Interviewer: How does a binder cover greasy side chains and an exposed strand edge when lysines lie all around them? That is the problem at this site on a NadR/Ttd14 AAA domain-containing protein from unclassified Flavobacteriales.

The target is: MLYIFCDKRLFNMEETNCMIKIVFTGPECSGKTTFSQLIAKKYSAPLVQEYAREYLNNLKHPYGYKDLLQIAKGQLRWEKSNQKKANNLLVCDTNLQVIKIWSKIKFKKCDPFILKHQDLNAYYILCYPDIKWEYDPLRENPNERKKILQEYQKELIAQKQKFITLKGSYQNRLDLLTSKIDKMIE

The starting minibinder is: VFEELLEILFDYDFDVMEQEVYEDEDAYIQVLELYSGDYYLVVIYIEYDGEEYIYMFIYPKDQ

Designer: Every structure and binding outcome here comes from computation, not measurement.

Interviewer: The first step makes M17H and E18F in the binder's first strand. Met17 pairs backbones with target Thr165 and touches Lys167; Glu18 touches target Ile164 and salt-bridges Lys180. What happens?

Designer: Predicted affinity falls sharply, so the start remains the working design. His17 keeps the backbone pairing and Phe18 still meets Ile164, but the methionine's packing and the salt bridge disappear. Either loss could be responsible.

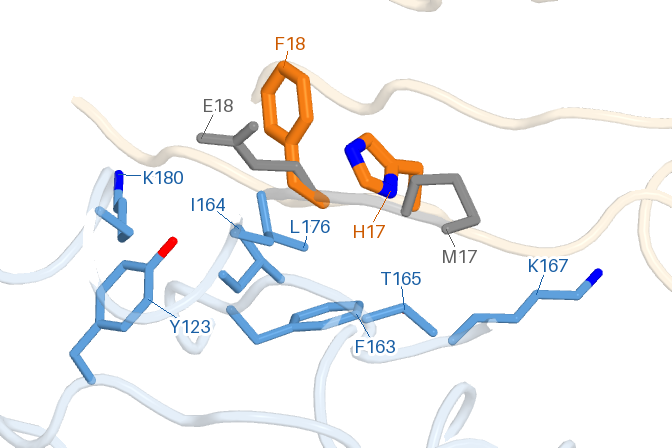
M17H and E18F near target Ile164, Thr165 and Lys180, with old side chains gray, new ones orange and target residues blue. Throughout, dashed lines are the polar contacts of just the one model drawn; a bond that most other predictions lack is treated as absent in the text.

Interviewer: What about D15I? On that strand, Asp15 hydrogen-bonds to target Tyr128 and Gln153 and rests against the tyrosine.

Designer: The modelled interaction gets stronger, and D15I is kept. Ile15 gives up those hydrogen bonds but lies against Tyr128, while binder Val16 gains a backbone hydrogen bond to Gln153 and leaves target Ile157. A hydrocarbon is probably cheaper to bury beside the ring than a charge.

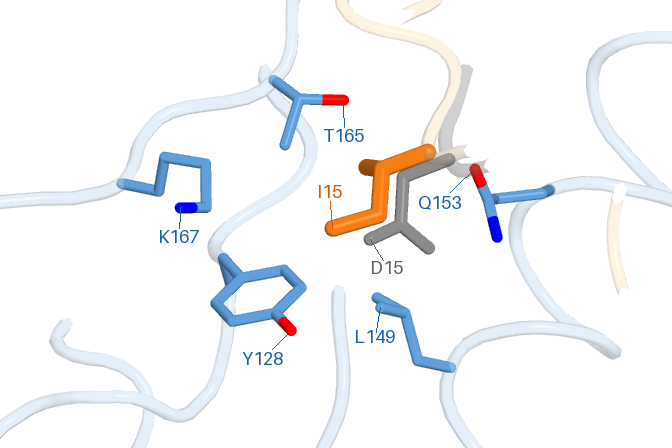
D15I beside target Tyr128 and Gln153.

Interviewer: And L6I with Y28L? Leu6, in the binder's helix, touches target Ile157; Tyr28, in its second strand, touches target Lys160.

Designer: This is predicted to bind more tightly, and both join the working design. Each keeps its partner, though binder Glu47 loses a salt bridge to Lys160. The contacts don't explain the gain, and neither replacement can be credited alone.

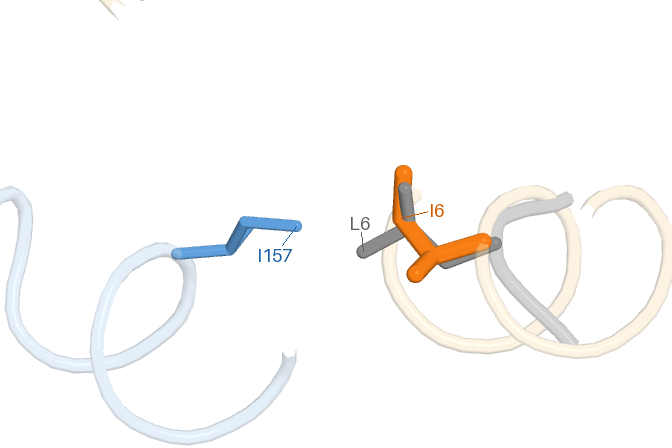
L6I beside target Ile157, with the old binder laid onto the new pose.

Interviewer: D62N changes a loop aspartate with no lasting target contact. Does it matter?

Designer: Predicted affinity is about the same. Asn62 finds no partner either, and is not kept.

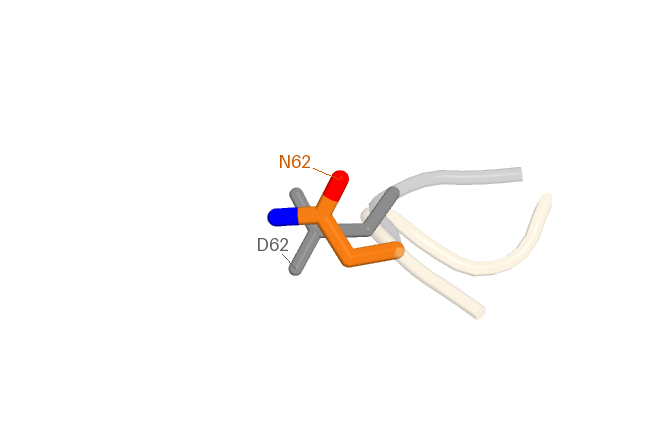
D62N, with no target residue near enough to draw.

Interviewer: How about F10E with E18L? The helix's Phe10 lies against target Gln150, Gln153 and Lys154, while binder Glu18 meets target Ile164 and Lys180.

Designer: That is a much poorer predicted binder, so both are dropped. Glu10 touches Gln150 and hydrogen-bonds to Gln153 but leaves Lys154; Leu18 retains only Ile164. Losing the Lys180 salt bridge again is suggestive, although the missing ring could also contribute.

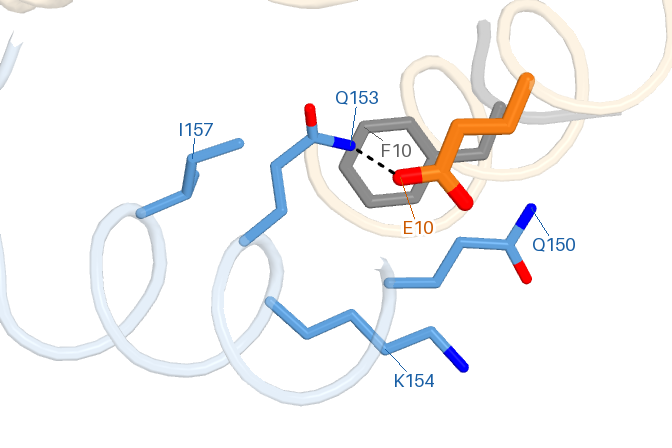
F10E among target Gln150, Gln153 and Lys154.

Interviewer: What does V16L do? In the first strand, Val16 touches target Gln153 and Phe163, and its backbone hydrogen-bonds to Gln153 and Thr165.

Designer: The modelled interaction gets much weaker, so valine stays. Leu16 reaches target Ile157 but loses the Gln153 hydrogen bond. Binder Gln19 and Gln30 also lose their packing against target Ile157 and Lys160, respectively. The extra bulk may push a closely fitted strand out of position.

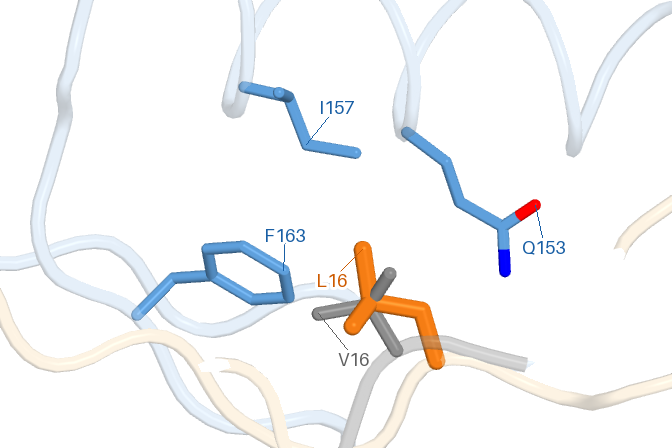
V16L beside target Gln153, Ile157 and Phe163.

Interviewer: And F10H with F57D? Binder Phe10 covers target Gln150, Gln153 and Lys154; Phe57, in the binder's fourth strand, touches target Leu2.

Designer: Predicted binding hardly changes, and neither is kept. His10 rests against Gln150 and Lys154 and hydrogen-bonds to Gln153, while Asp57 loses Leu2. Histidine's flat ring may stand in for phenylalanine's.

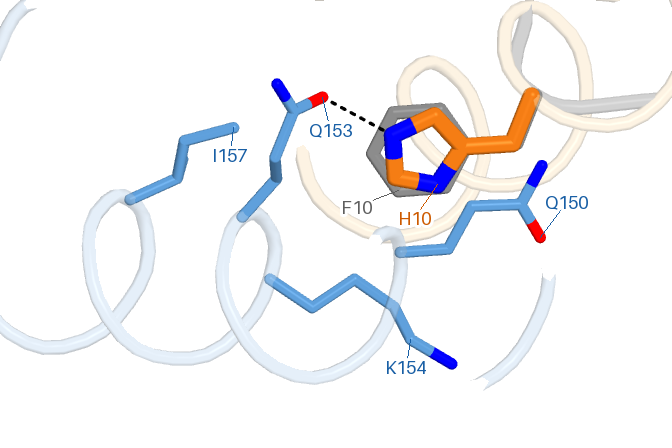
F10H among target Gln150, Gln153 and Lys154.

Interviewer: What of E7D with A27I? The helix's Glu7 salt-bridges target Lys154; the second strand's Ala27 has no regular partner.

Designer: Predicted affinity stays level, and the working design stands. Asp7 preserves the bridge, so a shorter acid apparently suffices. Ile27 gains no stable contact.

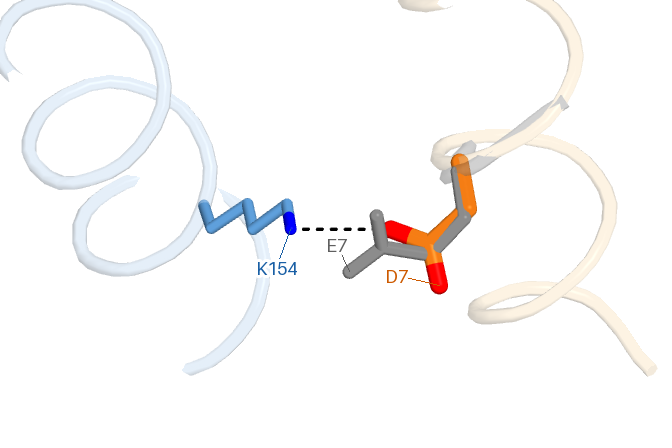
E7D beside target Lys154.

Interviewer: And A27I alone, replacing that unengaged alanine?

Designer: It is about as likely to bind, by the model, and is left out. The larger side chain still finds no hold on the target.

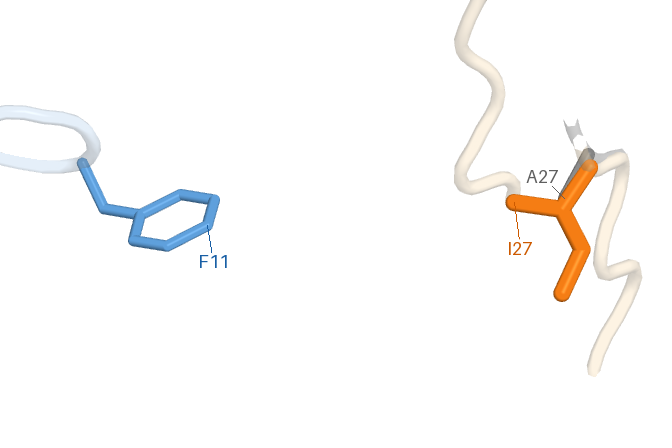
A27I near target Phe11.

Interviewer: Suppose F10H comes with G37D? Binder Phe10 has its glutamine and lysine contacts, while loop residue Gly37 has none that persist.

Designer: The modelled interaction is similar, so neither goes forward. His10 again combines packing with a hydrogen bond to target Gln153, plausibly an even trade. Asp37 remains unengaged.

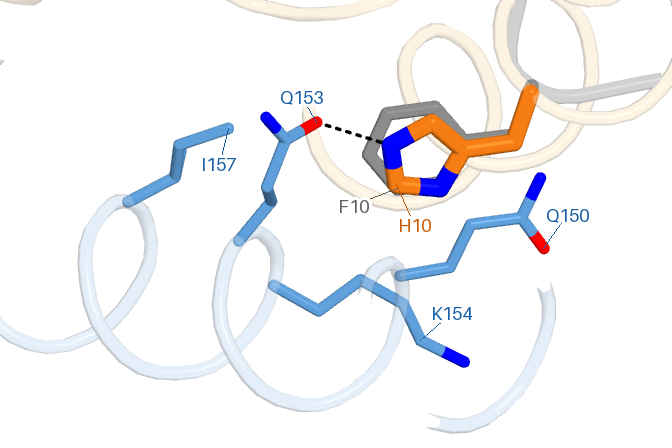
F10H near target Gln150, Gln153, Lys154 and Ile157.

Interviewer: What about D24T, where the first strand's Asp24 just grazes target Leu10?

Designer: Predicted affinity barely moves, and aspartate stays. Thr24 makes no lasting contact, suggesting that the original touch contributes little.

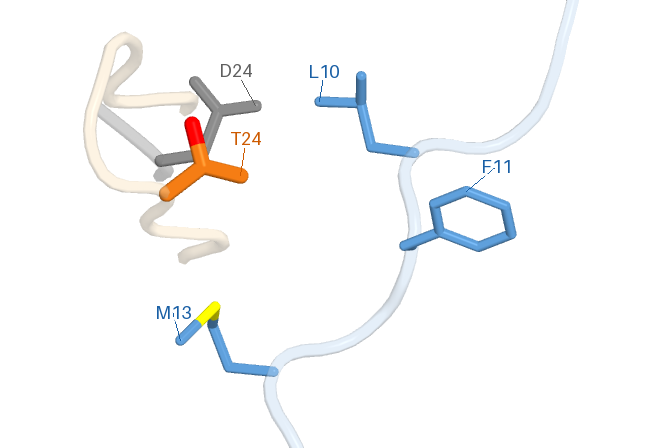
D24T near target Leu10, Phe11 and Met13.

Interviewer: And Y22F with D24N? On that strand, Tyr22 lies against target Cys6 and Phe11, while Asp24 brushes target Leu10.

Designer: It is a comparable predicted binder and is not adopted. Neither new residue holds a contact, so this patch seems peripheral.

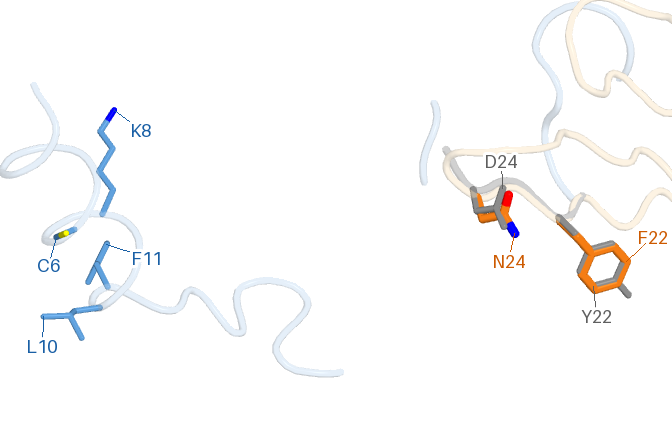
Y22F and D24N near target Cys6, Leu10 and Phe11.

Interviewer: How does F10H fare with D26E? Binder Phe10 sits against the same target helix, and loop residue Asp26 lacks a stable partner.

Designer: Predicted binding is much the same, and both are set aside. His10 meets target Gln150, Gln153 and Lys154, while Glu26 stays free. Histidine appears tolerated, though always in combination so far.

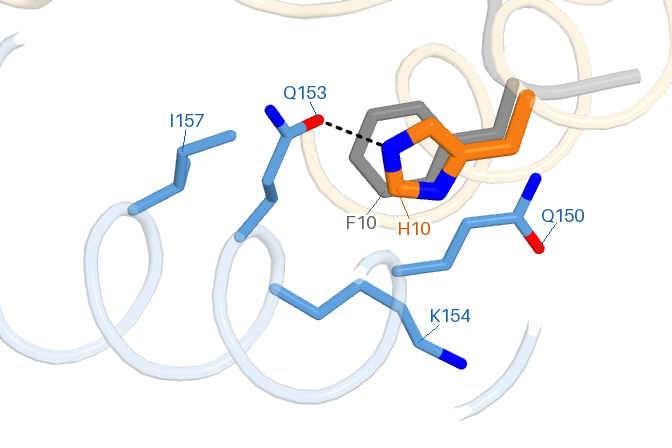
F10H beside target Gln150, Gln153 and Lys154.

Interviewer: What about L28D with V31I in the second strand? Leu28 touches target Lys160, and Val31 touches target Ile4.

Designer: The modelled interaction is about as strong, leaving the working design unchanged. Binder Asp28 and Glu47 both salt-bridge Lys160, while Ile31 loses Ile4. The cost of stripping water from those charges may offset their attraction, or the replacements may cancel.

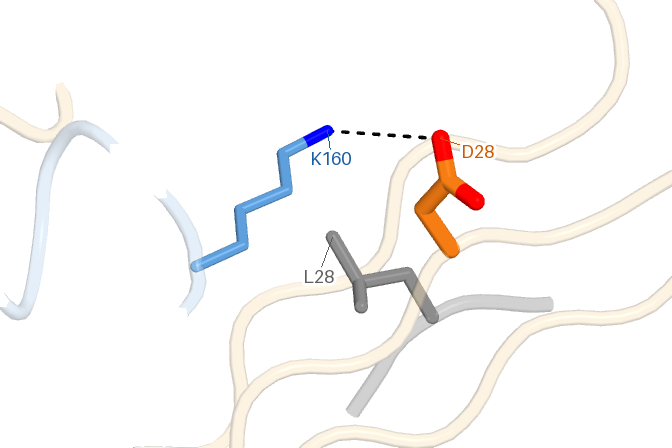
L28D beside target Lys160.

Interviewer: And D24M with I44V? Binder Asp24 skims target Leu10, and the third strand's Ile44 only just reaches target Ile4.

Designer: There is little change in predicted affinity, and neither is retained. Both faint contacts disappear, presumably at little cost.

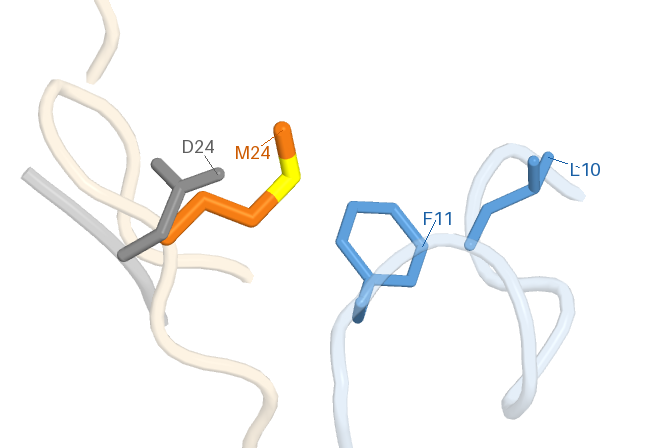
D24M near target Leu10 and Phe11.

Interviewer: What happens with D13W and E23L? Asp13, in a binder loop, salt-bridges target Lys146; the first strand's Glu23 grazes target Phe11.

Designer: This is predicted to bind about as tightly, so neither is kept. Trp13 lies against target Lys146 and Lys147, and Leu23 has no stable partner. Binder Ile15 gains target Leu149, but binder Glu20 loses its bridge to target Lys180. New packing may balance lost charge pairing.

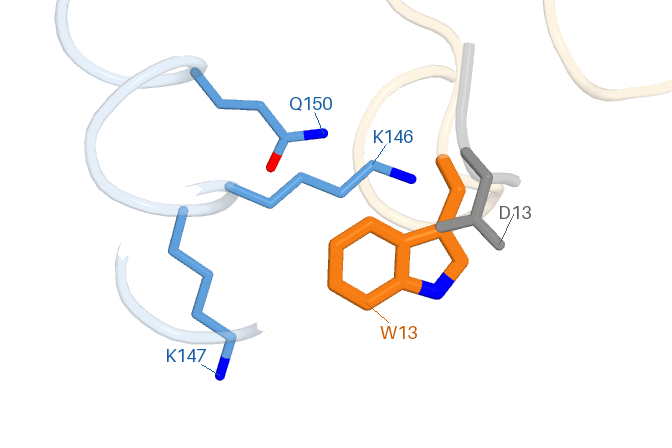
D13W beside target Lys146, Lys147 and Gln150.

Interviewer: Which design comes out best?

Designer: The one carrying L6I, D15I and Y28L, a far better predicted binder than the start, with a confidently modelled interface.

Its sequence is: VFEELIEILFDYDFIVMEQEVYEDEDALIQVLELYSGDYYLVVIYIEYDGEEYIYMFIYPKDQ

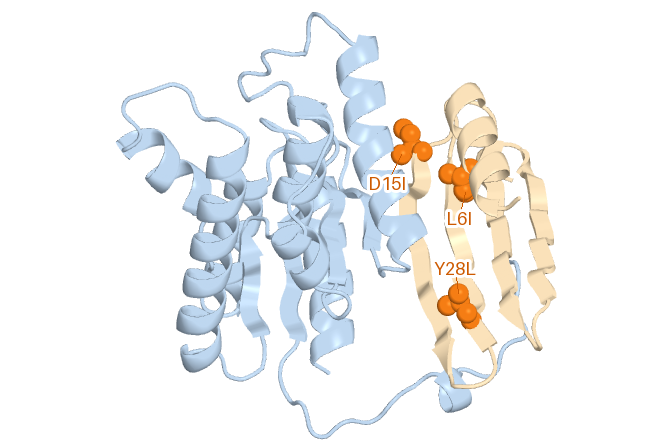
The final complex, with the target pale blue, the binder pale orange and side chains that differ from the start as orange spheres.

Interviewer: So what does this target want?

Designer: The predictions favor a binder strand whose backbone pairs, through Met17 and Gln19, with target Thr165 and Phe163. Along it, they favor hydrophobic Ile15 against target Tyr128, compact Val16, and Glu18 and Glu20 facing target Lys180.

On the binder's helix, they favor Ile6 against target Ile157, judged only together with binder Leu28 against target Lys160. Either acid serves at position 7, and either phenylalanine or histidine at 10. Changes at binder positions 22 to 27 offer little.

The predictions argue against enlarging Val16 to leucine. They also caution against a hydrophobic replacement for Glu18, though that evidence comes only from pairs in which M17H or F10E could share the blame.